A lone cysteine sat beside a surface rich in isoleucines, and that was the site for our nanobody on the bacterial endoribonuclease YoeB. Every structure and outcome here was predicted by computer, and none was checked by experiment.

The target: MGKIRQKIYRKIVELIKDIDRSPFLGLGKPEPLKYELSGFWSRRINDEHRLVYQVTDTEIVIIACKYHYAE

The starting binder, numbered sequentially rather than by an antibody scheme: QVQLVESGGGLVQAGDSLRVSCAGSGFIFSFYNIGWFRQAPGKEREFVASIILNIVTKYADSVRGRFTISRDNAESMMYLQMNSLKPEDTAVYYCAAWLFTIKNGRLTISGLYWGQGTQVTVSS

A model of the two together, with the target as the first chain:
């Protein structure tokens, strides 16, 4: 809809493609998460949002992003 | 076990507003994409509205400007505010929750769950 949402959408698509190509290195400062999200990784969408995902033996599960803190 | 339970359906007049709700349990609600779908008698289930990755909202053209989807992750609730209702909005409204996965280089849907539906009837 708006230009800001369109920019976020394009970034998410870019990150998903990069995660598929290289799950642990690349765009958006990939970081392993800690505590209750141990075993998950994040990529930065912007200052406020992160894309969170889990890499398994057969697939990569993309979970809903929340925000930029909760380490 | 995963449950999605809709509520708030009913019989209203054309032009009225109605709010339907969906309660999720048995899964981490904030991880999931969520949406509303509807099915009128004799028709296929159709998309109404969704919130993707907690950021992106989408609406079917037939409801844009009249319906608003929202979620409350702390309460594990999703809502659909329906304004300016028309008889053609009459349907069973279903909430859904799902994840996206990448498998063999393809983006797919997994973990798809449906509620049992709530009837919305709009009389002229």
């Amino acid at each position: 809809m708006g230009k800001i949402r369109q920019k976020i959408y394009r970034k998410i698509v870019e990150l998903i493609k990069d995660i598929d190509r290289s799950p642990f290195l690349g765009l958006g400062k990939p970081e392993p998460l800690k505590y209750e999200l141990s075993g998950f990784w994040s990529r930065r969408i912007n200052d406020e949002h992160r894309l969170v995902y889990q890499v398994t033996d057969t697939e990569i599960v993309i979970i809903a992003c929340k925000y930029h803190y909760a380490e | 076990q995963v449950q999605l339970v809709e509520s708030g359906g009913g019989l209203v007049q054309a032009g009225d507003s109605l709010r339907v709700s969906c309660a999720g349990s048995g899964f981490i609600f904030s991880f999931y994409n969520i949406g509303w779908f509807r099915q009128a008698p004799g028709k296929e289930r159709e998309f109404v509205a969704s919130i993707i990755l907690n950021i992106v909202t989408k609406y079917a053209d037939s409801v844009r400007g009249r319906f608003t989807i929202s979620r409350d992750n702390a309460e594990s609730m999703m809502y659909l505010q329906m304004n300016s209702l028309k008889p053609e909005d009459t349907a069973v409204y279903y909430c859904a929750a799902w994840l996206f996965t990448i498998k063999n280089g393809r983006l797919t849907i997994s973990g798809l769950y449906w509620g049992q539906g709530t009837q919305v009837t709009v009389s002229s």

The binder's CDR3 paired its backbone with target Ile60 and Ile62, CDR2 hydrogen-bonded to the backbone of that cysteine, Cys65, and CDR1 leaned on target Leu37 and Ile63. Each step edited the running best, initially this design.

Step one was N54I/I102R. Binder Asn54 had grazed target Ala64 and Cys65, while Ile102 lay against target Ile16, Asp20 and Ile60. Relative to the running best, the pair was predicted to be highly detrimental to binding. The isoleucine made firmer contacts, and the arginine formed a salt bridge with target Asp20, which perhaps could not repay its lost packing against Ile60.

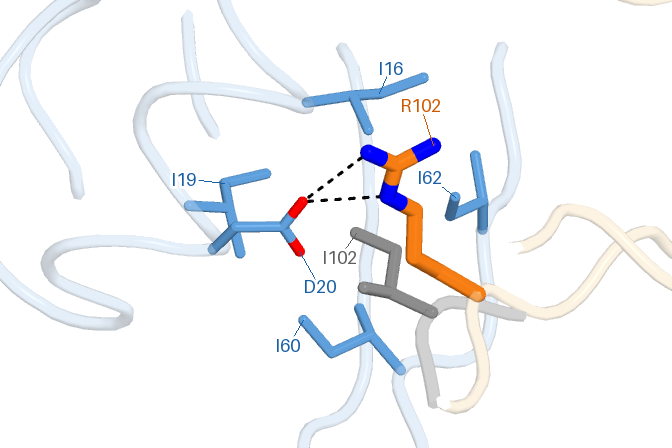
I102R, old side chain gray and new orange, with target Ile16, Asp20 and Ile60 in blue. Dashes in these pictures mark polar contacts in a single prediction; some don't hold up in repeat predictions, and the text doesn't count them.

Step two was S30L/I55H. Binder Ser30 had brushed target Ala64, and Ile55 had nestled among target Ile8, His49 and Cys65. Predicted binding was weaker. The leucine found no lasting partner and the histidine only skimmed the surface, suggesting that this patch preferred a hydrophobic side chain.

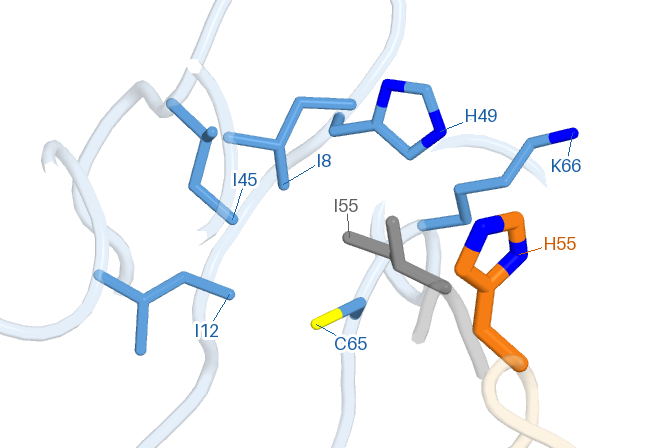
I55H beside target Ile8, His49 and Cys65.

Step three, F31I/I102Y, replaced the ring resting on target Leu37 and Ile63 and the isoleucine beside target Ile16. The computed effect on binding was a large reduction. Binder Ile31 traded target Leu37 for Phe40, while the tyrosine kept its predecessor's partners, so contacts alone hardly explained the size of the drop.

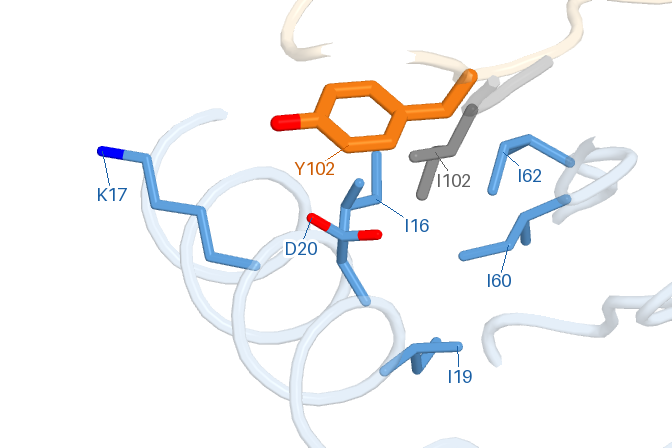
I102Y beside target Ile16, Asp20 and Ile60.

Step four was L99E/F100S. Binder Leu99 had lightly touched the target strand, and Phe100 had shared a backbone hydrogen bond with target Ile62. This was a predicted loss for binding. That bond survived, and the glutamate met target Val61, possibly a poor neighbour for a charge.

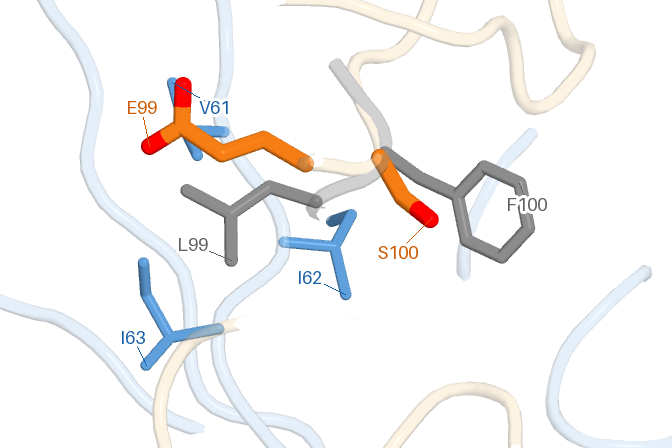
L99E/F100S along target Val61, Ile62 and Ile63.

Step five, F31L/Y32M/L53Y/F100L, changed both those phenylalanines, the binder's unengaged Tyr32, and its Leu53, which had rested on target Ile12 and Leu51. Introducing them decreased the modelled affinity. Binder Tyr53 found new partners but left target Leu51, and binder Leu31 gained a backbone bond but missed target Leu37. Either departure might have mattered.

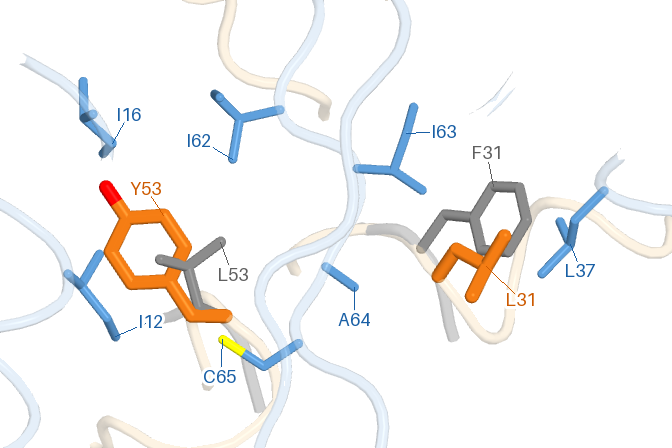
F31L/L53Y among target Ile12, Ile16, Leu37 and Ile63.

Step six, F31T/F100H, again replaced the ring on target Leu37 and the residue paired with target Ile62. Predicted binding was worse than that of the running best. The histidine preserved the pairing, but the threonine reached only target Ile63, probably being too short to span the patch.

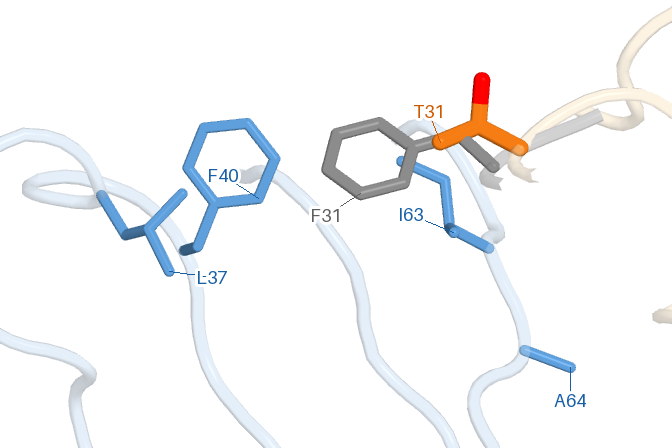
F31T near target Leu37, Phe40 and Ile63.

Step seven, F31I/T101Q, changed that same CDR1 ring and binder Thr101, which had lain against target Glu59 and Val61. The prediction made this very detrimental to binding. Target Leu37 was again out of reach, and the flexible glutamine merely brushed the strand, so packing seemed to loosen in two places.

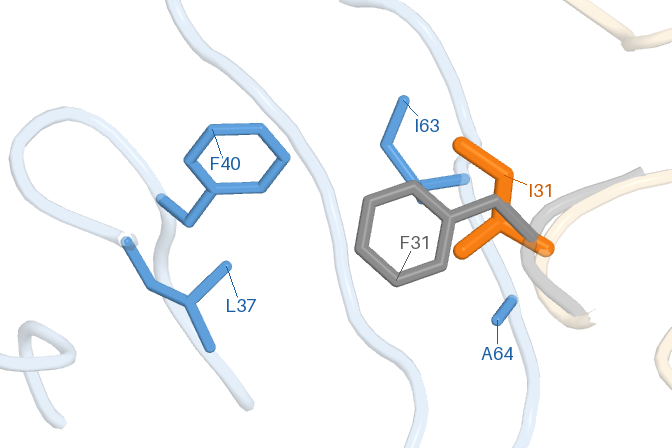
F31I near target Leu37, Phe40 and Ile63.

Step eight was Y32W/F100R. Binder Tyr32 had lacked a steady partner, and Phe100 had held target Ile62 through its backbone. Modelled binding was weaker. The tryptophan remained unengaged and the arginine kept the bond, leaving no clear explanation in the contacts.

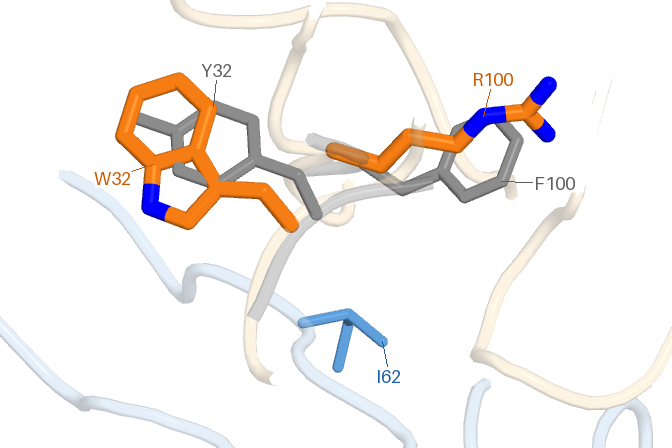
Y32W/F100R with target Ile62.

Step nine was N54R/I55V/I102L/L107F. The two isoleucines had sat against target Ile8 and Ile16 respectively, while the asparagine grazed target Ala64 and the leucine Ile16. The predicted effect was a steep reduction in binding. Binder Arg54 and Phe107 made closer contact, and Leu102 kept the old partners, but Val55 nearly let go. Both side-chain length and branching may have counted.

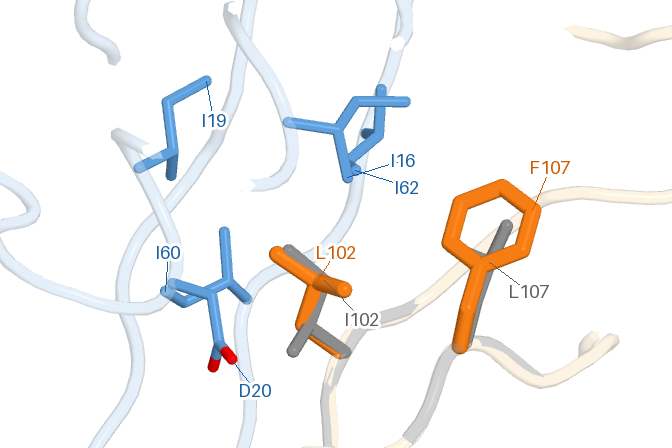
I102L/L107F beside target Ile16, Asp20 and Ile60.

Step ten, F31Y/T101V, edited the ring on target Leu37 and Ile63 and the threonine on target Glu59 and Val61. It was a predicted gain for binding and became the running best. Those contacts all persisted, and binder Tyr31 added a backbone hydrogen bond to target Ala64. Plausibly the ring preserved reach while valine, shaped like threonine but nonpolar, suited the strand.

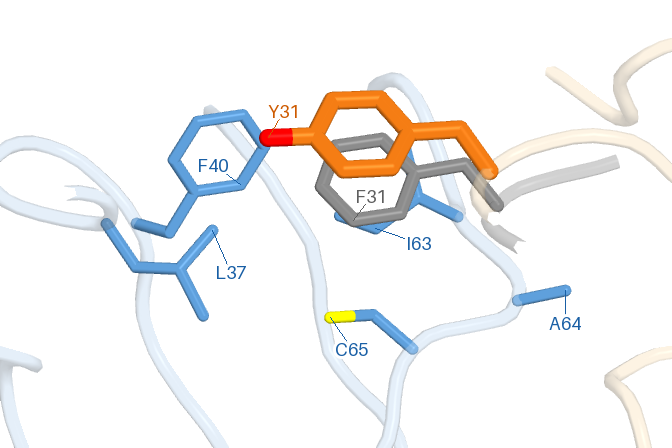
F31Y with target Leu37, Ile63 and Ala64.

Step eleven was N54H/G111Y. Binder Asn54 by now touched target Ala64 and hydrogen-bonded to its backbone, while Gly111 had no stable contact. Introducing the pair increased predicted affinity, and both edits were carried forward. The histidine kept the bond and extended over target Cys65 and Lys66, and the tyrosine hydrogen-bonded to target Glu59. Either addition could have helped.

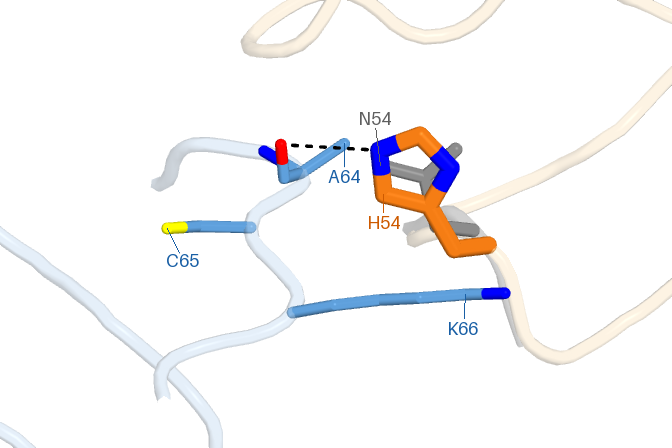
N54H with target Ala64, Cys65 and Lys66.

Step twelve, F100R/I102Y, replaced two side chains that now both pressed against target Ile62. Computed binding was far worse than that of the running best. The backbone bonds held, but both replacements lost that packing, suggesting that strand pairing needed hydrophobic support.

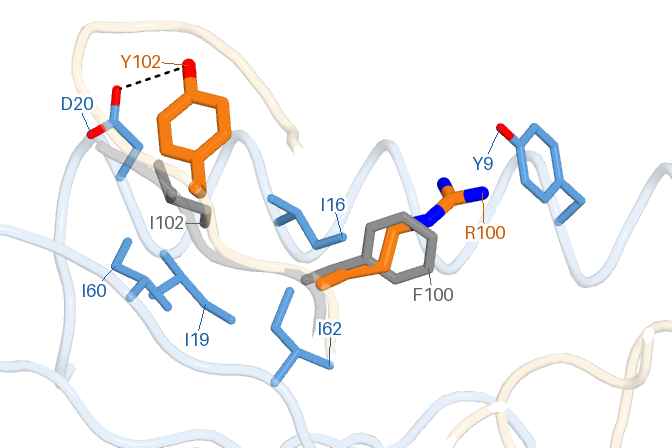
F100R/I102Y near target Ile16, Ile60 and Ile62.

Step thirteen, S30I/N33P, changed two residues that had only brushed target Ala64. It was expected to be severely detrimental to binding. Neither replacement held a contact, and binder Tyr31 lost target Leu37 and its bond to Ala64. Added bulk or proline's rigidity may have reshaped the loop.

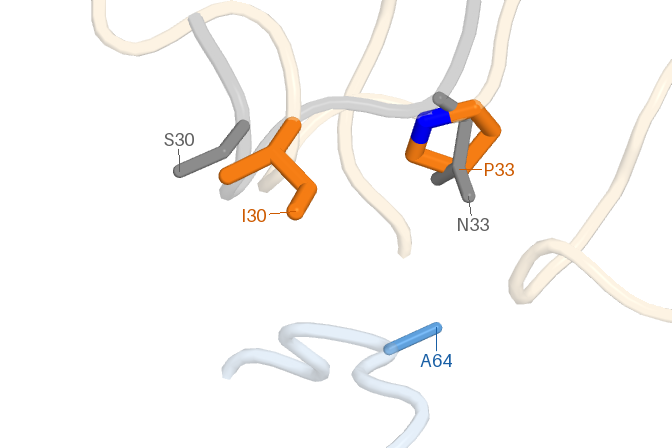
S30I/N33P with target Ala64.

Step fourteen was V101M/Y111N. The valine had touched target Glu59 and Val61, and the tyrosine had bonded to Glu59. Predicted binding was about the same, so the running best stayed. The methionine lost target Val61 and the asparagine disengaged, but new contacts, from binder Leu99 to target Val61 and binder Gly105 to target Asp20, perhaps compensated.

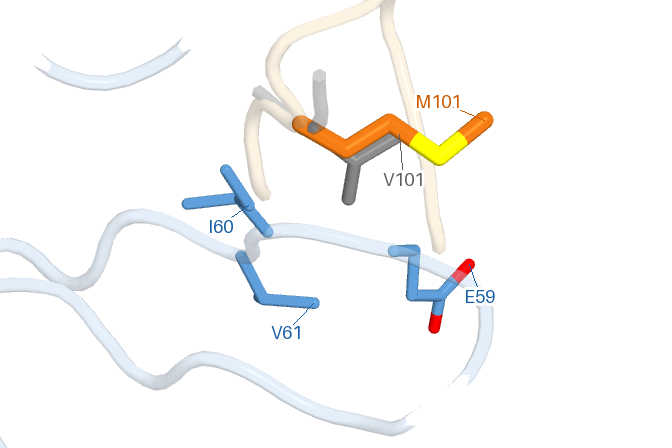
V101M along target Glu59, Ile60 and Val61.

Step fifteen was V56L/K58N/F100Y/K103R. In the binder, Val56 had grazed target Arg5, Lys58 had been free, Phe100 had held target Ile62, and Lys103 had rested on target Glu59. The modelled effect was an improvement, giving a new running best. The leucine lay against target Arg5, the asparagine hydrogen-bonded to it, and the new arginine formed a salt bridge with target Glu59. The tyrosine kept only the backbone bond. A better match to the charged residues seemed likely, though no edit was isolated.

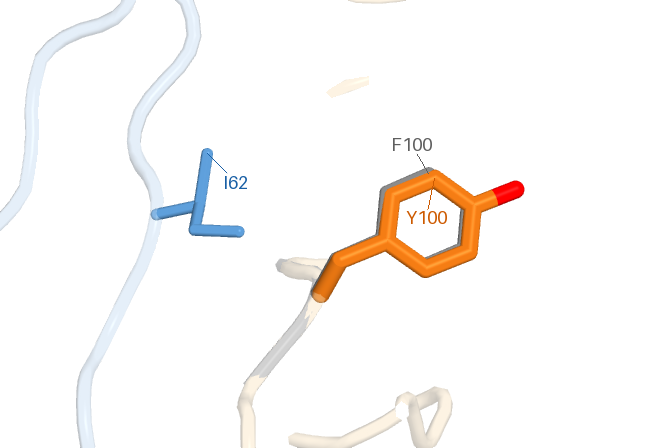
F100Y with target Ile62.

Step sixteen, L53H/L56V/I102T/R103S, replaced the leucines on target Ile12 and Arg5, the isoleucine on target Ile16 and Ile62, and the arginine on target Glu59. This was a large predicted loss for binding. Binder Thr102 hydrogen-bonded to target Asp20 but lost Ile62, the salt bridge vanished, and binder His53 put a polar ring against hydrophobic partners. Each could have contributed.

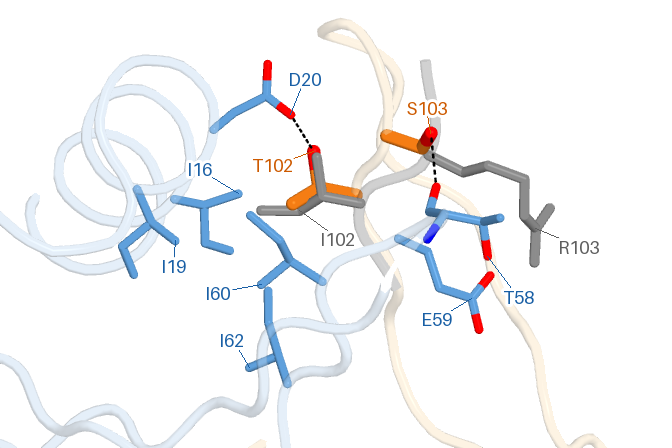
I102T/R103S near target Asp20, Thr58, Glu59 and Ile62.

Step seventeen was Y32D/L56Y/I102P/G105F. The tyrosine and glycine had skimmed target Ala64 and Asp20, the leucine had touched target Arg5, and the isoleucine had paired with target Ile60. Introducing these edits sharply decreased predicted affinity. The binder could not be placed reliably, so its contacts were unknown, though proline, lacking an amide hydrogen, might have broken the strand pairing.

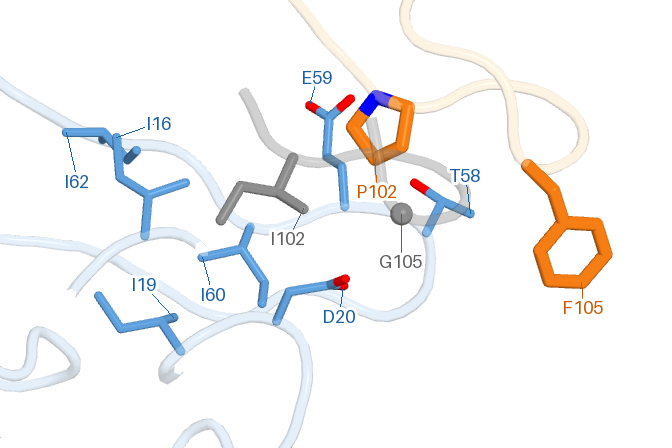
I102P/G105F laid onto the earlier design's pose, near target Ile16, Asp20 and Ile60.

The overall best came from step fifteen and carried F31Y/N54H/V56L/K58N/F100Y/T101V/K103R/G111Y. Its interface was confidently modelled, and its predicted binding was far better than at the start.

Its sequence: QVQLVESGGGLVQAGDSLRVSCAGSGFIFSYYNIGWFRQAPGKEREFVASIILHILTNYADSVRGRFTISRDNAESMMYLQMNSLKPEDTAVYYCAAWLYVIRNGRLTISYLYWGQGTQVTVSS

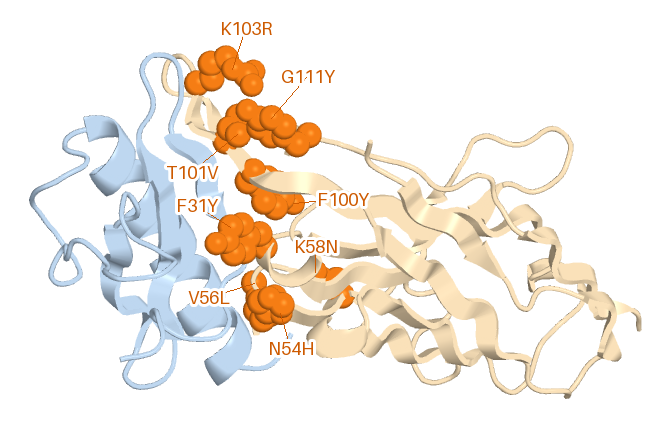
The final complex, target pale blue and binder pale orange, with side chains changed from the start as orange spheres.

So what did this target want? Edits always came in groups, so lessons about single positions remained inferences. The predictions favoured a CDR3 paired with the target strand and anchored by binder Ile102: every design replacing it, even with leucine, fared far worse. They also favoured phenylalanine or tyrosine at binder positions 31 and 100, and the binder's aliphatic Leu53 and Ile55 against the target helix.

Around that core, they favoured binder His54 by the target's cysteine, Leu56 and Asn58 at target Arg5, and Arg103 at target Glu59, with some latitude at binder Val101 and Tyr111. They argued against bulk at binder position 30, proline in the contacting loops, and giving up close hydrophobic fit for a new polar bond.